# Designing an antibody Fv against a Thiothrix YD repeat-containing protein

The target is a YD repeat-containing protein from Thiothrix, possibly a single domain of it.

Target sequence: MAISKAVQRGTLIYIYDQNGEAVTSISAPSRLPTDGLKAYNAQSISVQKGALLYNYDKQGRQTGITPMGQQH

Starting Fv: VH: QVQLVQSGAEVKKPGASVKVSCKASGYRRYLYDSNWVRQAPGQGLEWMGWIKPLNQEANYAQKVQGRVTMTADTSTSTAYMDLRSLRSDDTAVYYCARENVFERDGLVSMFLVWGQGTTVTVSS VL: DIVMTQTPLSLSVTPGQPASISCKSSQSLLDSNGYSQLYWYLQKPGQPPQLLIYEVSNRKSGVPDRFSGSGSGTDFTLKISRVEAEDVGIYYCMQFLDAPYTFGQGTKVEIK

Modelled complex:
Amino acid sequence: MAISKAVQRGTLIYIYDQNGEAVTSISAPSRLPTDGLKAYNAQSISVQKGALLYNYDKQGRQTGITPMGQQH
Amino acid sequence: QVQLVQSGAEVKKPGASVKVSCKASGYRRYLYDSNWVRQAPGQGLEWMGWIKPLNQEANYAQKVQGRVTMTADTSTSTAYMDLRSLRSDDTAVYYCARENVFERDGLVSMFLVWGQGTTVTVSS
Amino acid sequence: DIVMTQTPLSLSVTPGQPASISCKSSQSLLDSNGYSQLYWYLQKPGQPPQLLIYEVSNRKSGVPDRFSGSGSGTDFTLKISRVEAEDVGIYYCMQFLDAPYTFGQGTKVEIK
């Protein structure tokens, strides 16, 4: 299954498969205006929480954390 | 097309536990968050929490935190709500409500589909 | 928590007359796409809640066009242009933006 769309509603990010069906959601508490969904591709989703970027797979499982300033 | 069928009414004494089930019939692709909402007699609606079937992450309302466990079984399309240490003010109709997500003109929209409700009575 | 406040809590309406229910949220219900996550439900006696309006103004399929929703930000309104006997019950607004998801107190609509 591939991610076709990710949509944030409040503190939840919904993940869609290639058939347009939502598969699951990711909890993304928003404490800062910059927090939330930042990017996605067919395999992963990136969420900013403060100075950190949290990465998730297509099942909504966290796969890694990187500092925002070191993603270049 | 999707129907949510809940387990039958329960009568419990204070201090006991209750486990309510909610089976989705129709399509297994409906694997969205399962919400639980209760309604005490003559009162409004109170959200209790949700469970994500795919990764088992749950979020509980503070009033029931520590007394509730929500689980889901994707193989049977069934969600469960287990409420422990029951008190008389837990007497209510308990609803499961699952998300139905759809696309409308290129936009993502969603709403809750509700089960028939399960009456839980807690009395001495 | 987002507090939802409905007014009035009770309406007694002559059949065929309009009804209007206000719902106010303690904070904005806009999501990251600019859509407000405000929903209207009707609970008829002895039944689970049923969806009337999703995302402020969109009628669910099968809901009569005498029901309309409007509003933005924190102020929302449900209108029934002509109340019929089948419209009796308790109307709830619900925010579906952030957990804990919260409901208004309910507005009981009765026929005089």

All structures and binding effects here were computed, not measured.

## Contacts along the target's strands

The first step combined Lys52Arg and Gly106Asn in the heavy chain (HC; the light chain is LC, and each is numbered sequentially). Compared with the starting design, it produced looser predicted binding. HC Lys52 had rested against target Ser25, and the HC Gly106 backbone had hydrogen-bonded to target Lys5. Both replacements added bulk, but the variant could not be placed reliably, leaving the cause open.

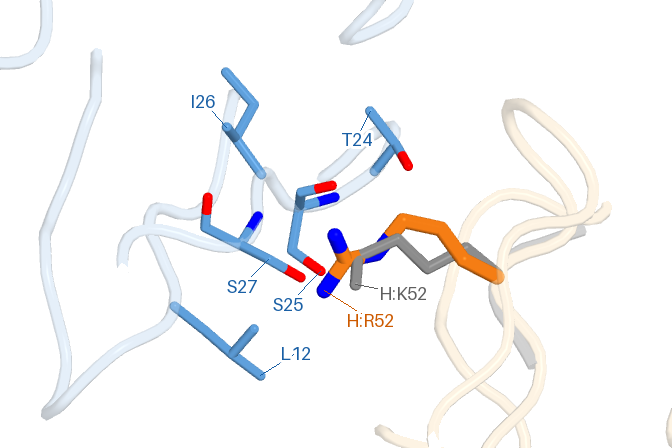
HC Lys52Arg overlaid on the earlier pose near Thr24, Ser25 and Ile26, with the old side chain gray, the new one orange and target residues blue. Dashes in these pictures mark polar contacts in a single prediction; a bond that most other predictions lack is treated as absent in the text.

As a result of HC Val108Leu and LC Phe96Asp, predicted affinity decreased, so the starting Fv remained the working design. HC Val108 had packed against target Val7 and Tyr16, whereas LC Phe96 had no stable partner. Leucine's longer reach may have fitted poorly, though no dependable pose emerged to show it.

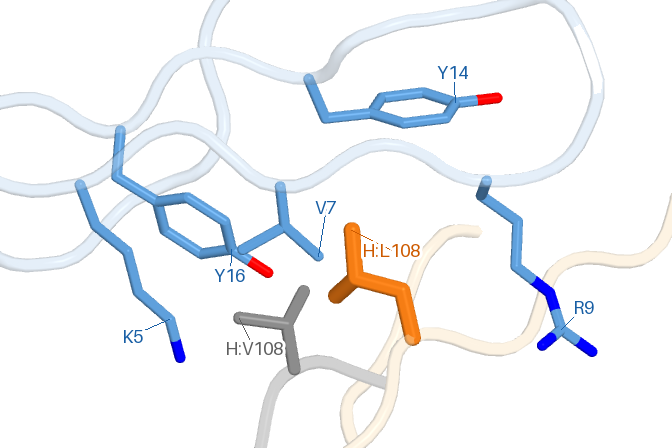
HC Val108Leu near target Val7, Tyr14 and Tyr16.

HC Tyr32Glu with LC Asp31Arg, Gln37Leu and Phe96Asp yielded a looser binder in the model, with an uncertain position. HC Tyr32 had lain against target Ala22 and hydrogen-bonded to its backbone, a role glutamate might fill badly. LC Asp31 and Gln37 had only grazed target Arg9, but an arginine at LC 31 could have repelled it.

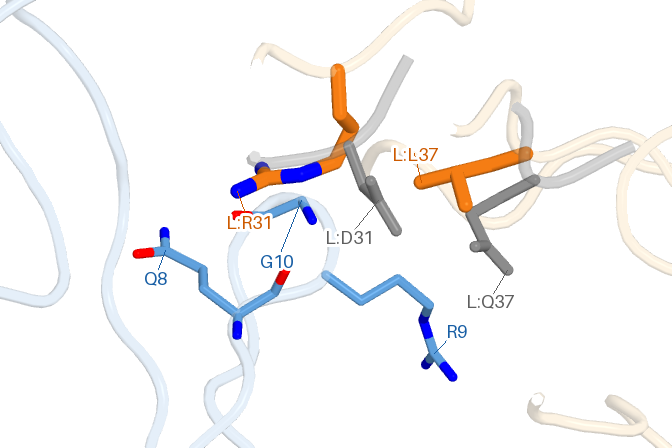
LC Asp31Arg and Gln37Leu overlaid on the earlier pose near target Arg9 and Gly10.

For the variant carrying HC Leu54Phe and Glu57Ala plus LC Ser32Asp and Asp98Glu, predicted engagement with the target faded. HC Leu54 had packed on target Thr24 and Gln59, and LC Asp98 on target Thr11; the other two positions were marginal. Enlarging both packing residues may have crowded the interface, but the new arrangement was unresolved.

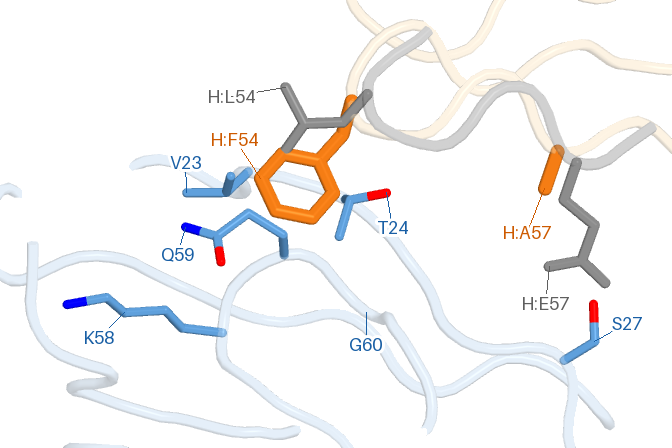
HC Leu54Phe and Glu57Ala overlaid on the earlier pose near target Thr24, Ser27 and Gln59.

## The CDR3 loops and their neighbours

The effect of HC Val108Arg and LC Asp98Gly on computed binding was a reduction. One put a long, charged group where valine had met target Val7 and Tyr16, and the other removed the side chain lying on target Thr11. Either could have hurt, and there was no trustworthy pose to consult.

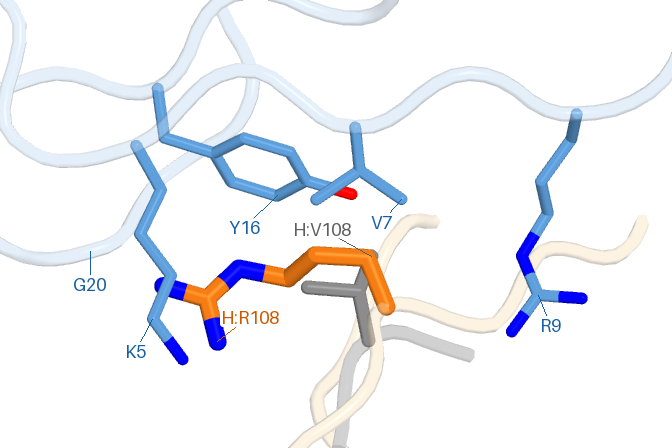
HC Val108Arg near target Lys5, Val7 and Tyr16.

HC Val108Arg was next combined with HC Leu31Lys and LC Leu97Val, and the predicted consequence for complex formation was a loss. The leucines had only brushed the target, the HC one at Val23 and the LC one at Gly10 and Thr11. The pose was again unreliable, but suspicion fell on the recurring arginine, plausibly unwelcome near target Lys5 and Arg9.

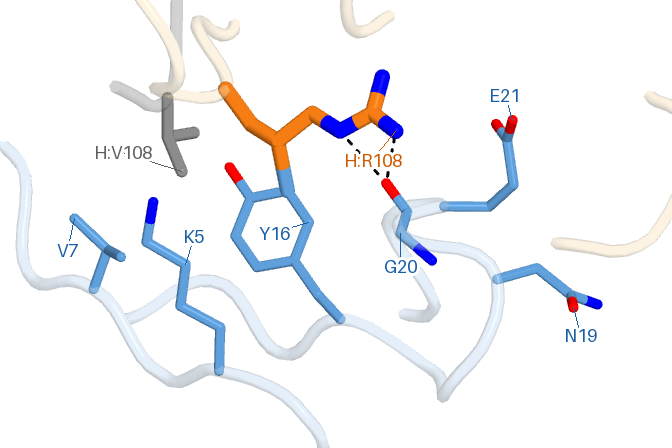
HC Val108Arg near target Val7, Tyr16 and Gly20.

HC Lys52Asn, Leu54Phe and Glu99Lys with LC Asp98Glu produced looser modelled binding than the working design. All four had been contact positions, against target Ser25, Thr24 and Gln59, Tyr14, and Thr11 respectively. HC Glu99 had also hydrogen-bonded to target Tyr14, and lysine cannot accept such a bond. Without a credible pose, this remained only one possible cause.

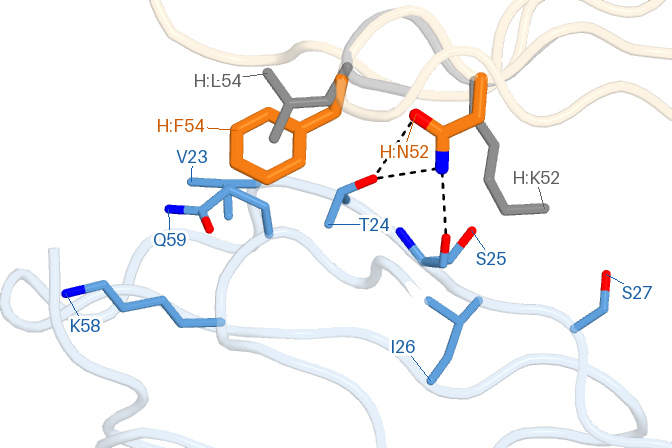
HC Leu54Phe and Lys52Asn near target Thr24, Ser25 and Gln59.

With HC Asp33Trp and Glu99Phe, predicted affinity fell. The original carboxylates had hydrogen-bonded to target Ser25 and Tyr14, respectively. Large aromatic rings are poor substitutes for such acceptors and may not have fitted, although the model never settled on a binding mode.

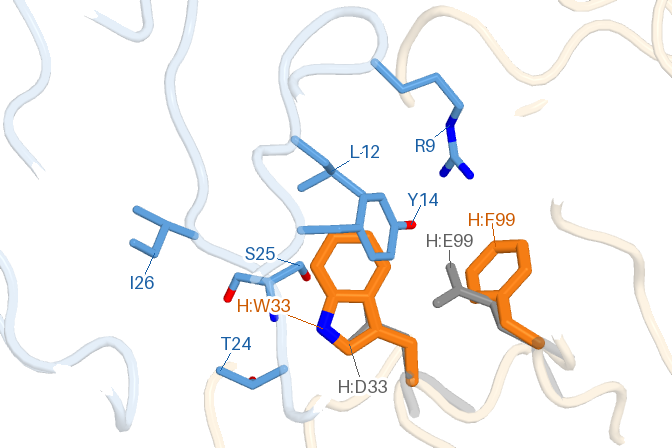
HC Asp33Trp and Glu99Phe overlaid on the earlier pose near target Tyr14 and Ser25.

HC Gly106Ala and Val108Gln with LC Phe96Gln and Leu97Phe yielded a binder predicted to be roughly equivalent to the working design, and were not kept. HC Gln108 gave up target Val7 but retained Tyr16, adding hydrogen bonds there and to Gly20. LC Phe97 packed on target Gly10 and Thr11 and bonded to Thr11 through its backbone, while LC Gln96 merely grazed target Tyr14. Losses apparently offset these gains: HC Ala106 lacked the bond to target Lys5, and HC Arg29 ceded its salt bridge with target Glu21 to HC Arg28.

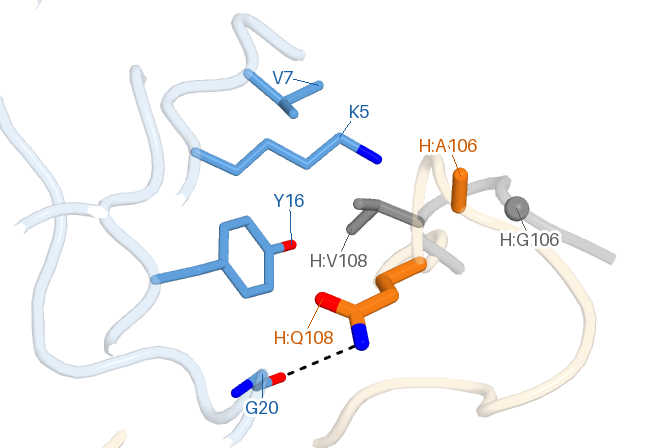
HC Val108Gln and Gly106Ala near target Lys5, Tyr16 and Gly20.

## CDR-L1 and the tip of CDR-H3

With HC Glu103Gly and LC Gln37Leu, predicted engagement intensified greatly, and this variant became the working design. LC Leu37 packed on target Arg9, which glutamine had hardly reached; arginine's aliphatic stem makes a reasonable partner for leucine. HC Gly103 gave up a salt bridge to target Lys5 and made no stable contact, but may have let the loop relax. HC Asp33 also picked up target Thr24, while HC Val108 left target Val7. The leucine had earlier appeared in a weaker combination, and neither replacement was tested alone.

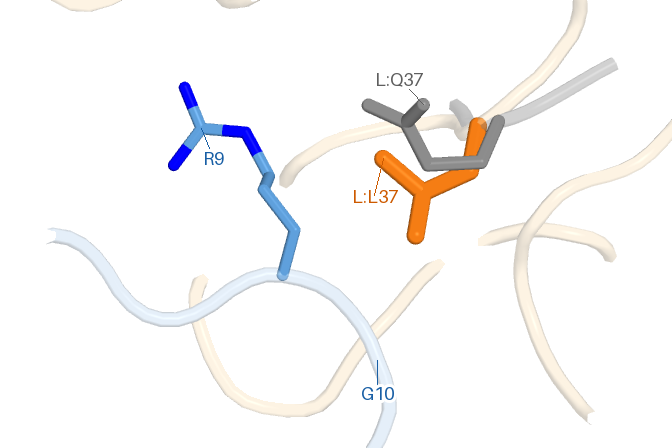
LC Gln37Leu near target Arg9 and Gly10.

The modelled effect of HC Arg104Tyr with LC Ser32Ile and Phe96Glu was an improvement, and all three were carried forward. LC Ile32 reached target Asp35, where serine had made no lasting contact. HC Tyr104 just touched target Lys5, and removing arginine may have eased repulsion there. LC Glu96 lost the ring's faint contacts with target Leu12 and Tyr14. Elsewhere, HC Asn55 gained a hydrogen bond to the backbone of target Ser25, while HC Leu54 left target Thr24 and Gln59.

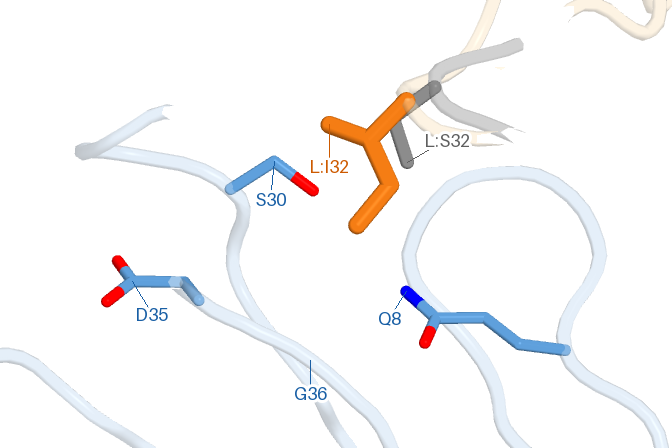
LC Ser32Ile near target Ser30 and Asp35.

## CDR-H1 and the surrounding loops

For HC Tyr30Pro and Asp33Thr with LC Tyr35Phe, the predicted consequence was a large loss of binding. HC Tyr30 had covered target Met1, Asp17 and Glu21 through Val23, hydrogen-bonding to Asp17; proline kept none of this. HC Thr33 still bonded to target Ser25 but lost the aspartate's hold on Thr24 and the Ser25 backbone. LC Phe35 stayed packed on target Arg9, so the HC changes looked the likelier causes.

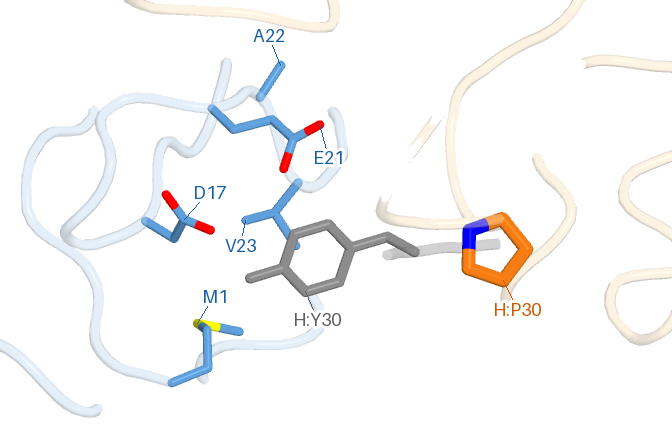
HC Tyr30Pro near target Asp17, Glu21 and Val23.

HC Tyr30Trp with LC Glu55Asp and Asp98Tyr produced much looser predicted binding than the working design, and no convincing pose. Besides enlarging HC Tyr30, this step shortened LC Glu55, which had formed a salt bridge with target Arg9, and replaced LC Asp98, which had hydrogen-bonded to target Thr11. Aspartate keeps glutamate's charge but may have fallen short of the arginine.

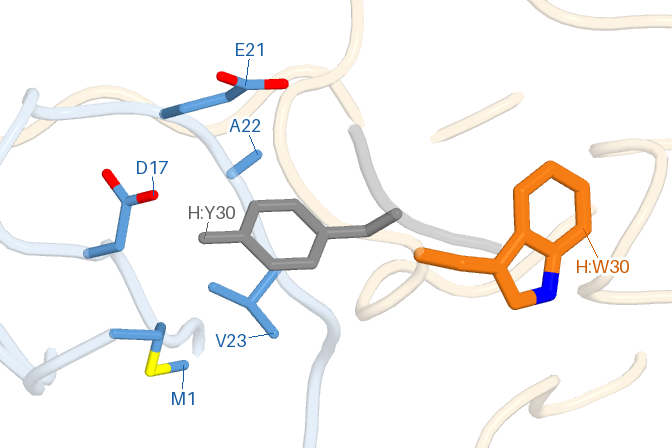
HC Tyr30Trp overlaid on the earlier pose near target Met1, Asp17 and Val23.

As a result of HC Tyr30Pro, Glu57Asp, Glu99Gln and Gly106Asp, predicted affinity increased, giving a new working design. The replaced residues did little to explain it. HC Pro30 again shed the tyrosine's contacts, HC Asp57 lost a hydrogen bond to target Ser27, HC Gln99 kept the packing on target Tyr14 and Ala22, and HC Asp106 had no steady partner. The gains lay elsewhere: HC Arg29 on target Val23, HC Trp50 on target Leu12, and HC Asn55 bonding to target Thr24. Since proline was tolerated here, HC Asp33Thr became the stronger suspect in the earlier proline variant.

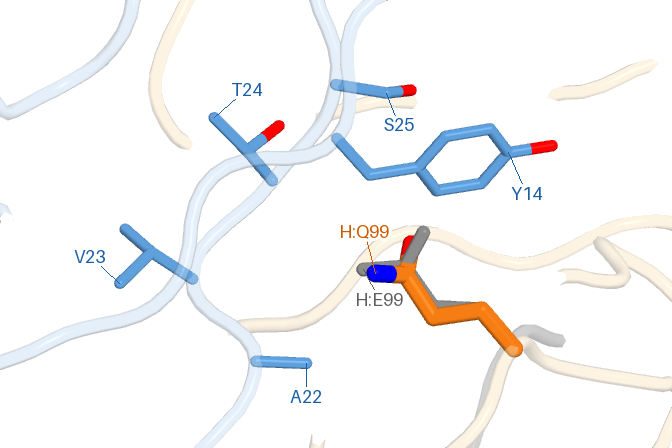
HC Glu99Gln near target Tyr14 and Ala22.

HC Arg29Phe and Gly103Tyr with LC Leu37Gln and Ala99Tyr yielded a far looser binder in the model, and the pose shifted. HC Arg29 had formed a salt bridge with target Asp17 and a hydrogen bond to the Ala22 backbone. The HC Gly103 backbone had by now been bonding to target Lys5 and Gly20. Neither aromatic substitute held any contact. LC Gln37 kept target Gly10 but lost Arg9, and HC Asp33 let go of target Thr24. New bonds from LC Tyr99 to target Thr11 and Ser27 evidently did not compensate.

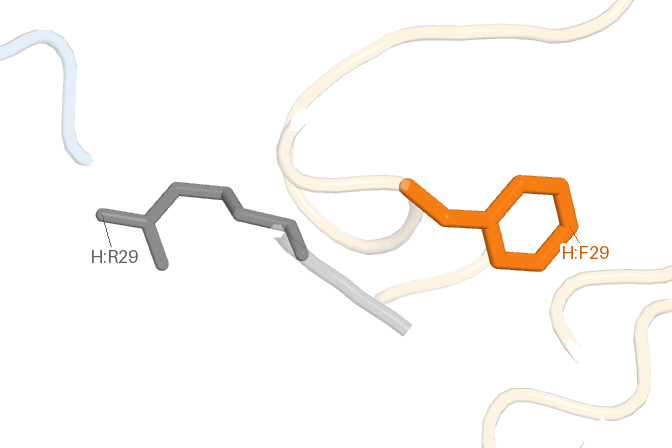
HC Arg29Phe, with the old binder overlaid on the new pose and no target residue close enough to draw.

## CDR-H2 and target Val23 to Ser25

With HC Leu54Ser and LC Asp31Glu and Ala99Leu, predicted engagement faded sharply. HC Ser54 traded packing on target Val23 and a backbone bond to Arg61 for hydrogen bonds to Thr24 and Gln59. LC Glu31 preserved the contacts with target Gly10, and LC Leu99 found no partner. Lost hydrophobic cover may have mattered, though HC Asn55 and LC Ile32 and Leu37 also lost contacts.

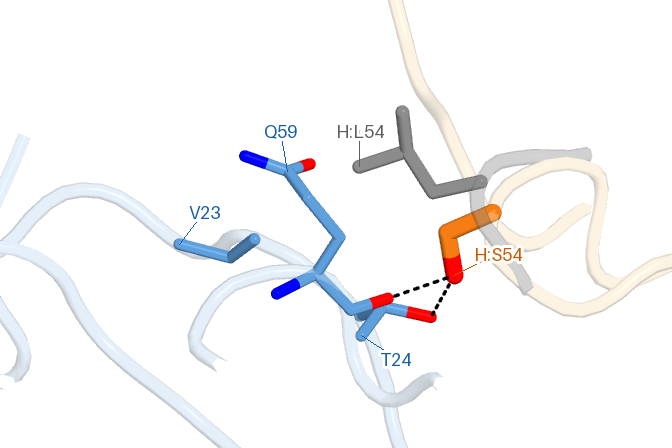
HC Leu54Ser near target Val23, Thr24 and Gln59.

The effect of HC Lys52Ile and Leu107Pro on computed binding was a large reduction. HC Ile52 touched target Ser25 but could not reproduce lysine's hydrogen bond. HC 107 had no stable contact before or after, yet proline may have distorted the loop, since nearby HC Tyr104 lost its bond to the backbone of target Asn19. HC Asn55 also released target Thr24 and Gly60.

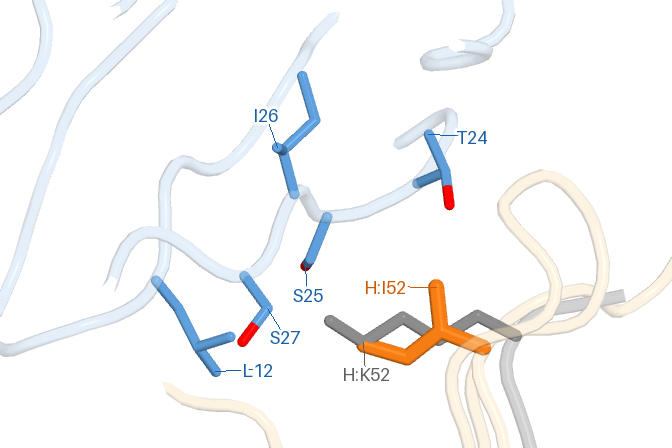
HC Lys52Ile near target Thr24, Ser25 and Ile26.

## What the target wants from a binder

The best design carried HC Tyr30Pro, Glu57Asp, Glu99Gln, Glu103Gly, Arg104Tyr and Gly106Asp, plus LC Ser32Ile, Gln37Leu and Phe96Glu. It was predicted to bind far better than the start, with a confidently modelled interface.

Final sequence: VH: QVQLVQSGAEVKKPGASVKVSCKASGYRRPLYDSNWVRQAPGQGLEWMGWIKPLNQDANYAQKVQGRVTMTADTSTSTAYMDLRSLRSDDTAVYYCARQNVFGYDDLVSMFLVWGQGTTVTVSS VL: DIVMTQTPLSLSVTPGQPASISCKSSQSLLDINGYSLLYWYLQKPGQPPQLLIYEVSNRKSGVPDRFSGSGSGTDFTLKISRVEAEDVGIYYCMQELDAPYTFGQGTKVEIK

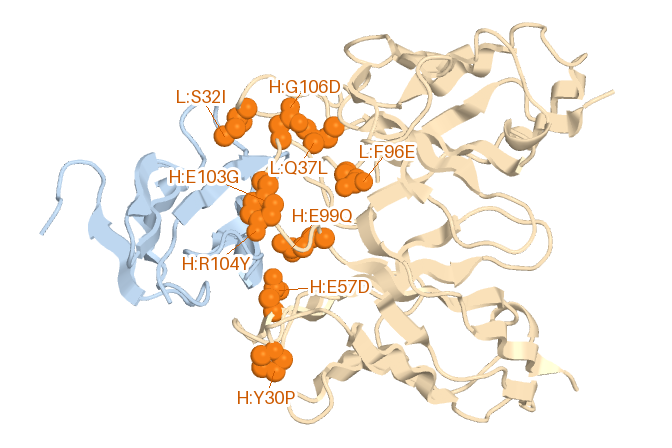
The final complex, with the target pale blue, the binder pale orange and side chains that differ from the start as orange spheres.

Because replacements always came in groups, individual preferences are inferences. The predictions favor hydrogen-bonding side chains against target Thr24 and Ser25, supplied by HC Asp33, Lys52 and Asn55, with HC Leu54 covering target Val23. They favor positive charge at HC Arg28 and Arg29, facing target Glu21 and Asp17. Target Arg9 was best served by the charge of LC Glu55 together with packing from LC Leu37 and Tyr35. LC Asp31, Leu97 and Asp98 held the neighbouring target Gly10 and Thr11.

In CDR-H3, the models favor glycine at HC 103, whose backbone met target Lys5 and Gly20, and uncharged side chains over target Tyr14: HC Gln99, Val108 and Met110. They argue against arginine at HC 108, aromatic rings at HC 29, 33, 54, 99 or 103, proline at HC 107, and replacing HC Lys52 or shortening LC Glu55. Extra contacts alone did not ensure better predicted binding, especially when the hydrogen bonds around target Thr24 and Ser25 were disturbed.